# Substitutions in a minibinder against ribosomal protein L21

The starting design was a helical minibinder of 78 residues that rested its second and third helices against strands and adjoining loops of ribosomal protein L21 from Raphidophyceae. All structures and binding effects described here were computed, and none was measured experimentally.

Target sequence: MDYAVIEVSGRQFWVYPKQFCYINYLPVWSGTKICLKKVLLIRKNKEIKLGFPHVLNASVQALVLYHLLDRKCIVYKMKPKKKYRRKNGHRQTLTKLRINSFKFK

Starting binder sequence: SIPDDVRRFRREAKRAIDDGDLNRPGRLLVRTARRIAAELLRQALAAGGSRRALRRARRRFERLLRRLDDIVHEHMAQ

The two are predicted to dock like this:
Amino acid sequence: MDYAVIEVSGRQFWVYPKQFCYINYLPVWSGTKICLKKVLLIRKNKEIKLGFPHVLNASVQALVLYHLLDRKCIVYKMKPKKKYRRKNGHRQTLTKLRINSFKFK
Amino acid sequence: SIPDDVRRFRREAKRAIDDGDLNRPGRLLVRTARRIAAELLRQALAAGGSRRALRRARRRFERLLRRLDDIVHEHMAQ
């Protein structure tokens, strides 16, 4: 199965072609087609290449769908109000993409 | 050692996949592959650094990289 590991803002994301994925926020309007060129590793046609630091002539074609906040919620059992404020301390804006294809020359 | 790096990768990648972490396996794969590449380069340079030694190290790296990919595929398929 084809896949790639891309880098966005210093973080790595595992992506598959023709599937959705969530990455770090990109300041790009919804509906925009983008080309992600920071490819750390790519598997295509049962061949795998590692970049040093990026795979040459490789890119991931994607469509920006929309942006959202990370929705990590931790459900407390029967203890109300214990550390409820601590659970909000790590929120990140994410961008949902449709991964269309990989380009690899 | 390279065998230890591969065994650690298998354990940690399996755990990350089992935990439903969608991105940690990629971090582990790239990190492990780069550690192996660095070690193979060091070994080739210690052996004299000839073009032949470096080509042999590159071929061994490619084989090990495919092995890491096989490990991920095995766990993703299950």

On binder helix 2, Leu29 and Val30 covered a hydrophobic patch formed by target Tyr3, Val5, Trp14, Leu40 and Leu41, while binder Asn23 and Arg34 hydrogen-bonded to the target backbone. Helix 3 added nonpolar contacts and a salt bridge from Asp69 to target Arg43. Each mutant was built from, and compared with, the best binder so far, termed the baseline.

1. R27E, A33Y and F61M weakened predicted binding sharply. Binder Arg27 had lain against target Gln12, and binder Ala33 and Phe61 had shared target Leu50. The mutant could not be placed reliably. Tyrosine may have overfilled the space occupied by alanine, although its effect was not isolated.

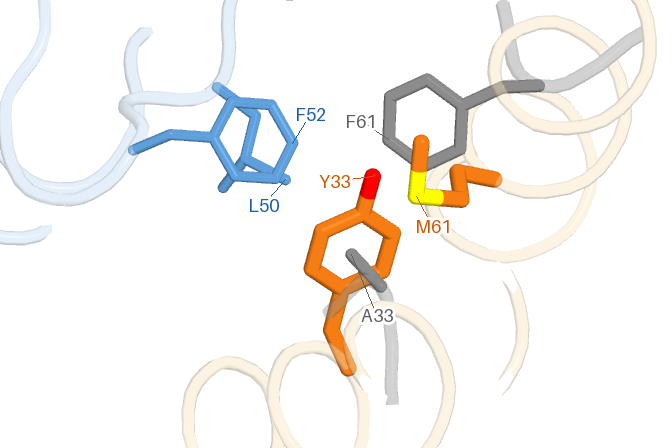
A33Y and F61M beside target Leu50 and Phe52, with old side chains gray, new ones orange and target residues blue. Each close-up shows one of several predicted models, with close polar atoms joined by dashes; the text counts only contacts that most of the models share.

2. With L65W and M76F, predicted affinity fell steeply. On helix 3, Leu65 had contacted target Ile48, and Met76 had met target Trp14. No dependable binding mode emerged, possibly because rigid rings fitted poorly where aliphatic chains had sat.

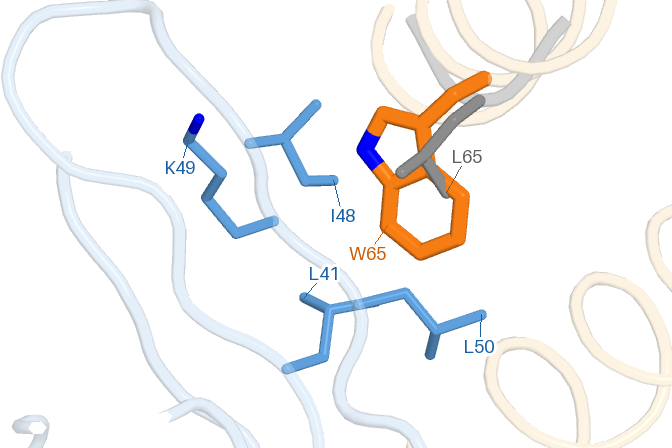
L65W, superimposed on the baseline pose, near target Leu41, Ile48, Lys49 and Leu50.

3. L29F and L65F were predicted to destabilize the complex greatly. Binder position 29 lost target Leu41, which binder Phe65 now reached. Binder Asn23 switched its backbone hydrogen bond from target Trp14 to Gln12, and binder Ala37 and Phe61 lost their packing. The larger rings apparently disturbed the fit well beyond their own sites.

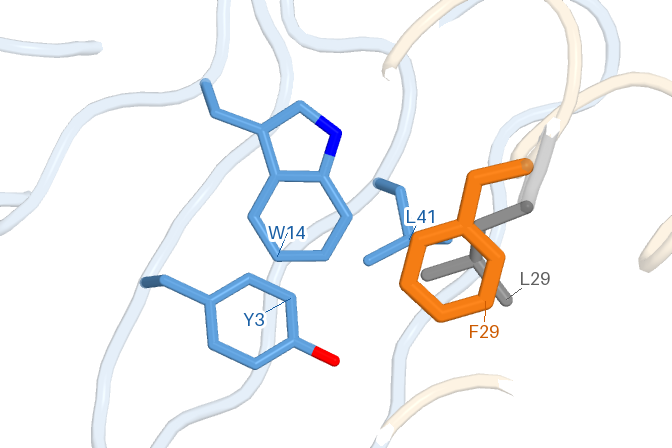
L29F with target Tyr3, Trp14 and Leu41.

4. The F61Q, D69R mutant had far weaker predicted binding. It gave up hydrophobic packing on target Leu50 and replaced the acidic partner of target Arg43 with a positive charge. Repulsion was a plausible contributor, but the modelled arrangement was too uncertain to show it.

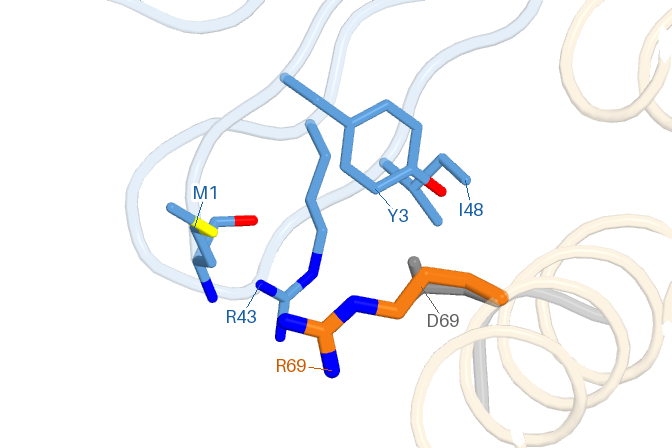
D69R, overlaid on the baseline pose, with target Met1, Tyr3, Arg43 and Ile48.

5. L29W, R34K and D69Y caused a large fall in predicted affinity. No reliable pose remained. Tryptophan may have crowded the patch around target Leu41, lysine offered fewer hydrogen-bond donors than arginine, and tyrosine could not form a salt bridge with target Arg43.

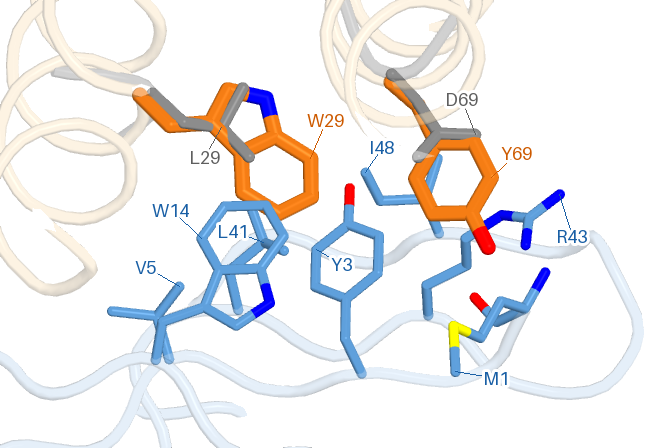
D69Y and L29W, placed on the baseline pose, among target Met1, Tyr3, Val5, Trp14, Leu41, Arg43 and Ile48.

6. L22E and H75F raised predicted affinity, and both entered the baseline. Binder Glu22 only grazed target Trp14, as leucine had, and position 75 made no consistent contact before or after. Binder Met76 gained packing on target Met1, but the substituted residues' own contacts did not explain the improvement.

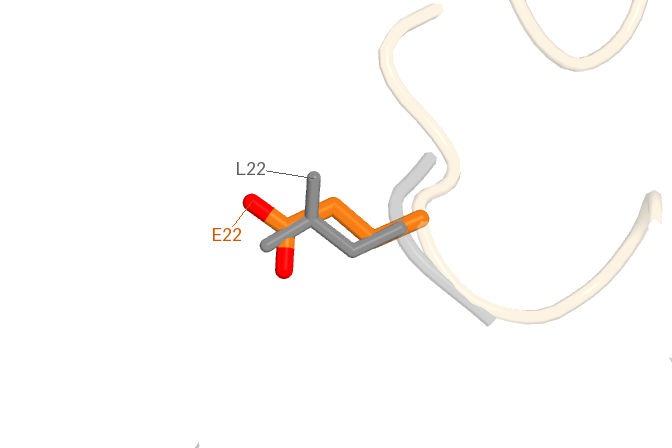
L22E, with no target residue near enough to be drawn.

7. R34Q, F61Y and L65E were predicted to destabilize the complex severely. Binder Arg34 had hydrogen-bonded to the backbone of target Gly51 and Pro53, while binder Phe61 and Leu65 had covered target Leu50 and Ile48. The mutant's placement was unresolved, and burying glutamate against a nonpolar strand may have contributed.

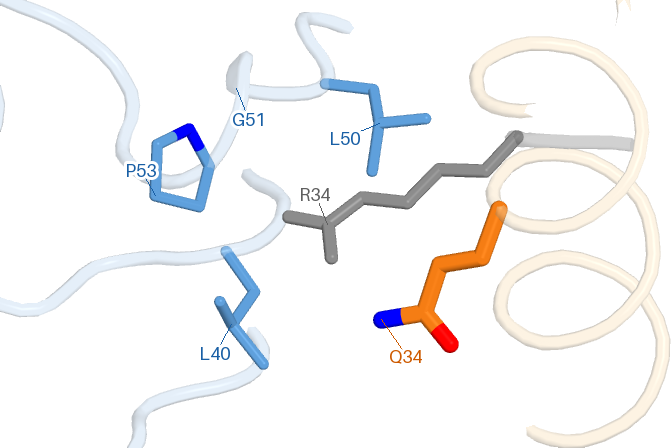
R34Q near target Leu40, Leu50, Gly51 and Pro53.

8. E22K, R34L and R66Y left predicted affinity about level and were not retained. Binder Leu34 lacked arginine's backbone hydrogen bonds but lay against target Leu50 and Phe52. Binder Tyr66 kept a bond to the backbone of target Lys46 and added contact with target Ile48, while binder Met76 lost target Met1. New packing may have offset the losses.

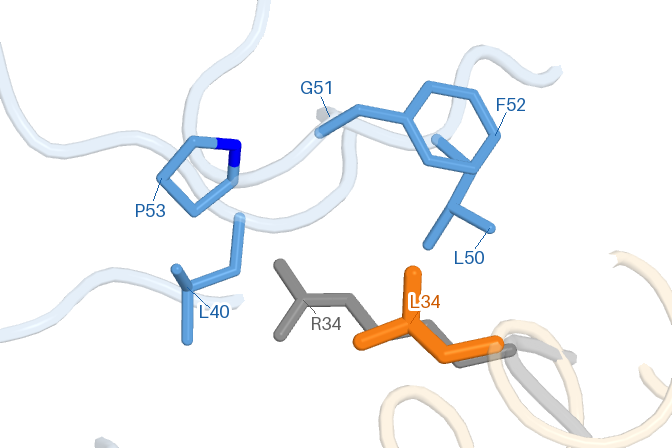
R34L with target Leu40, Leu50, Gly51, Phe52 and Pro53.

9. After A37G and L65V, predicted binding was much weaker. Binder Gly37 lost target Phe52, although binder Val65 still touched target Ile48. The binder shifted, breaking hydrogen bonds to target Tyr3 and Trp14 and bringing its Arg66 near the like-charged target Arg43. The smaller residues perhaps no longer held the helices in register.

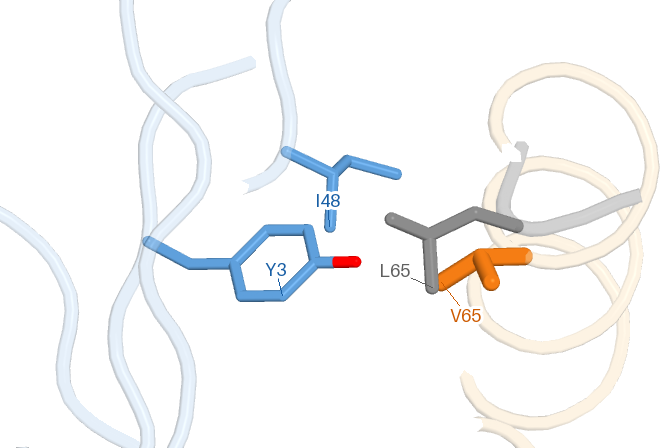
L65V with target Tyr3 and Ile48, the old binder superimposed on the new pose.

10. N23L and D69Q lowered predicted affinity sharply. Leucine could not reproduce the hydrogen bond from binder Asn23 to the backbone of target Trp14, and glutamine lacked the charge to pair with target Arg43. Losing both polar anchors may explain why no trustworthy pose was found.

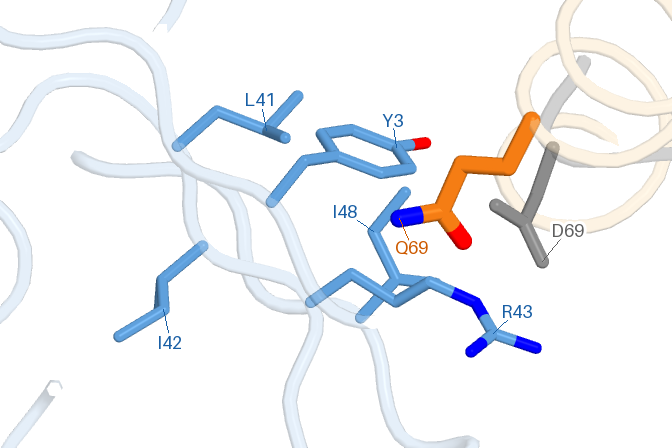
D69Q, overlaid on the baseline pose, near target Tyr3, Leu41, Ile42, Arg43 and Ile48.

11. V30I with M76G gave weaker predicted binding. Binder Ile30 kept valine's contacts and also reached target Leu50, but binder Gly76 lost methionine's packing on target Met1 and Tyr16. Contacts with target Trp14 and Arg43 also thinned. These losses, perhaps with glycine loosening the helix end, appeared to outweigh the added packing.

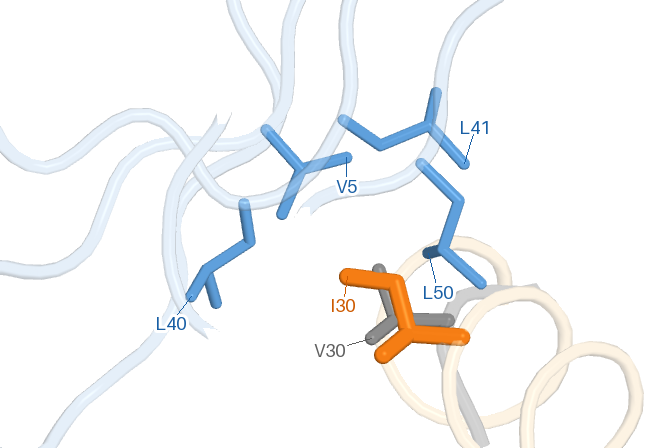
V30I among target Val5, Leu40, Leu41 and Leu50.

12. N23Q, P25L and G26K were predicted to destabilize the complex greatly. All three sites lay early in helix 2, beside target Trp14, and the mutant had no well-defined placement. Glutamine may have misaligned the backbone hydrogen bond, or lysine may have lacked room where glycine had sat.

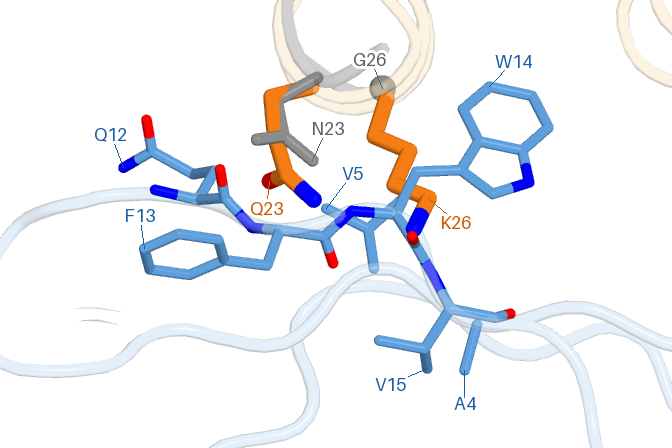
N23Q and G26K, placed on the baseline pose, with target Ala4, Val5, Gln12, Phe13, Trp14 and Val15.

13. For R27G, R34K and V72Y, predicted affinity fell far below the baseline. Binder Arg27 had only brushed target Gln12, Arg34 had bonded to a target loop, and Val72 had rested on target Tyr3 and Trp14. Without a credible pose, helix weakening, altered hydrogen bonding and crowding could not be distinguished.

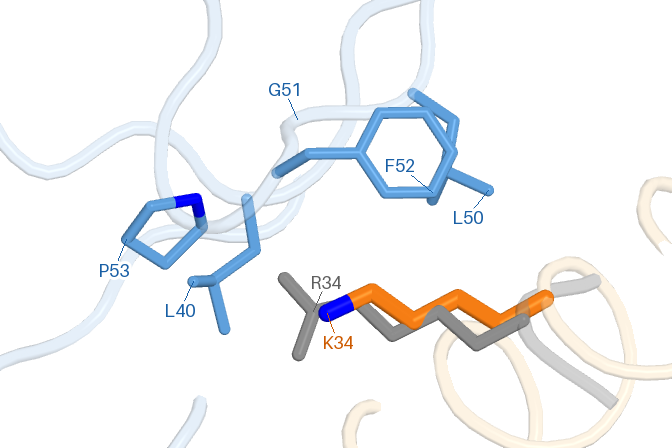
R34K beside target Leu40, Leu50, Gly51, Phe52 and Pro53.

14. G26M, A33R and R34M made predicted binding much weaker. Binder Gly26 had lain near target Val5 and Trp14, and binder Ala33 and Arg34 against target Leu50. The new contacts were uncertain, but long side chains at the two small positions could have pushed helix 2 away.

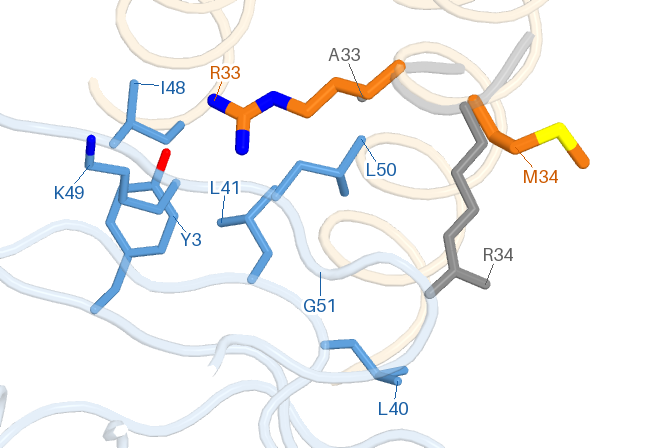
R34M and A33R, superimposed on the baseline pose, with target Tyr3, Leu40, Leu41, Ile48, Lys49, Leu50 and Gly51.

15. P25L and D69N were predicted to stabilize the complex and were carried forward. Binder Leu25 stayed on target Trp14, and binder Asn69 kept the hydrogen bond to target Tyr3 while losing the salt bridge. Binder Glu22 now packed against target Trp14 and Tyr16, hydrogen-bonding to the latter. Replacing proline may have let the start of helix 2 settle closer.

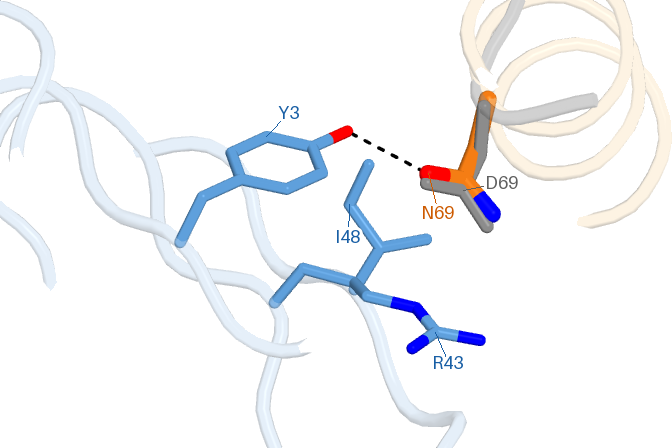
D69N with target Tyr3, Arg43 and Ile48.

16. With L25I, L29V and M76Q, predicted affinity dropped steeply. All three original side chains had touched target Trp14, and the mutant could not be positioned with confidence. Two β-branched residues, which suit helices less well, and a polar glutamine probably made a poorer cover for that ring.

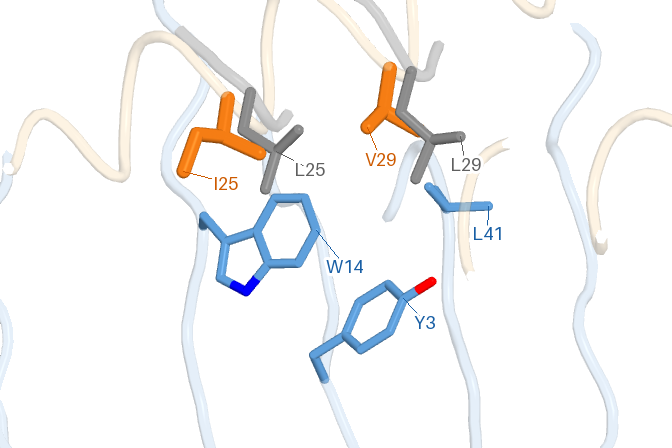
L29V and L25I near target Tyr3, Trp14 and Leu41.

17. The G26N, L65Y mutant showed far weaker predicted binding. Binder Gly26 had skimmed target Val5 and Trp14, and binder Leu65 had lain against target Ile48 and Lys49. No convincing pose resulted, suggesting that added bulk or polarity was unwelcome at one or both sites.

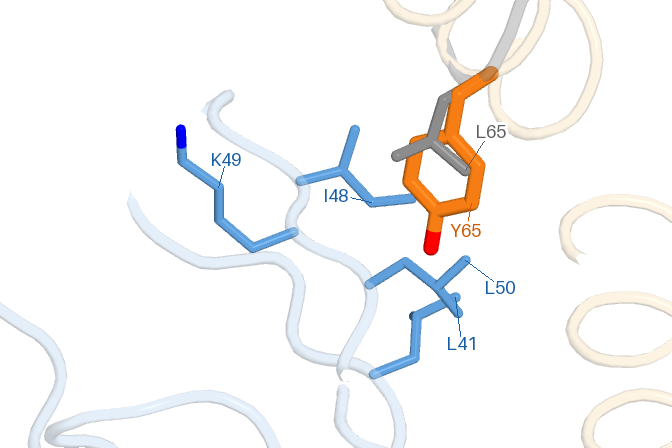
L65Y, overlaid on the baseline pose, beside target Leu41, Ile48, Lys49 and Leu50.

18. E22L, L45E and N69D strengthened predicted binding and were retained. Binder Leu22 gave up glutamate's hydrogen bond but offered a nonpolar surface to target Trp14 and Tyr16. Binder Asp69 restored the salt bridge to target Arg43, and binder His73 gained a hydrogen bond to the backbone of target Met1. Binder Glu45 made no lasting contact, and individual contributions were not separated.

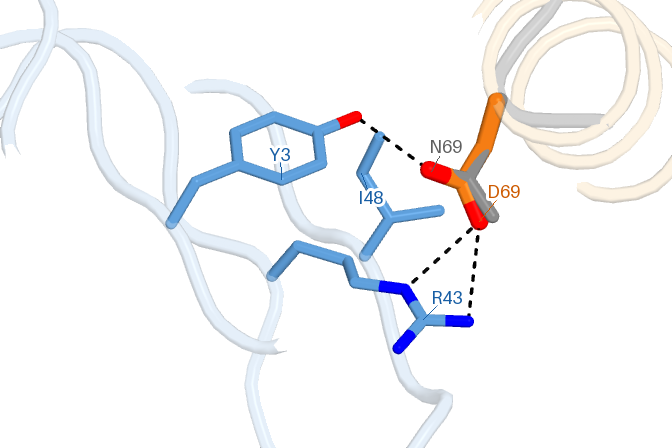
N69D with target Tyr3, Arg43 and Ile48.

Mutant 18 was the best design overall, with a confidently modelled interface and far stronger predicted binding than the start. Because binder positions 22 and 69 had reverted, it differed only by P25L, L45E and H75F, of which only Leu25 consistently touched the target.

Final binder sequence: SIPDDVRRFRREAKRAIDDGDLNRLGRLLVRTARRIAAELLRQAEAAGGSRRALRRARRRFERLLRRLDDIVHEFMAQ

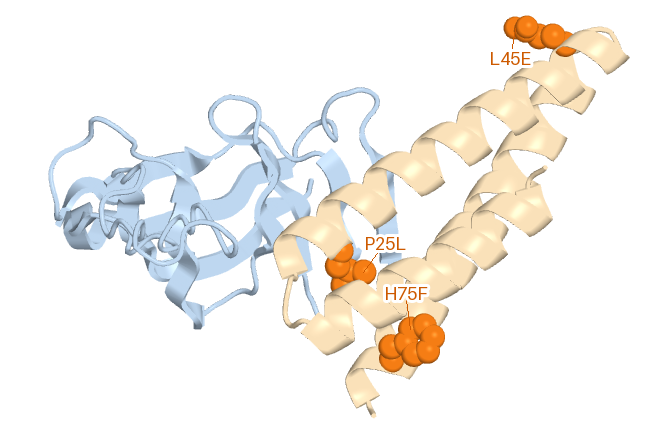
The final complex, with the target pale blue, the binder pale orange and side chains that differ from the start as orange spheres.

The predictions favored aliphatic cover for the target's aromatic and hydrophobic surface. Binder Leu22, Leu25, Leu29 and Val72 gathered around target Trp14, and binder Val30 met target Val5, Leu40 and Leu41. Binder Ala33, Ala37, Phe61 and Leu65 covered the target stretch from Ile48 to Phe52, while binder Met76 rested on target Met1. The preferred polar anchors were binder Asn23, Arg34 and His73 against the target backbone, and binder Asp69 against target Tyr3 and Arg43. Leucine at binder position 34 and asparagine at 69 were tolerated alongside other substitutions.

The predictions disfavored enlarging binder Gly26 or Ala33, replacing Asn23, Leu29, Phe61, Leu65 or Met76, placing a longer or positive side chain at 69, and introducing glycine into the helices. Since substitutions were always combined, these were recurring patterns rather than isolated effects. Together they pointed to closely sized nonpolar side chains held in register by hydrogen bonds and a salt bridge.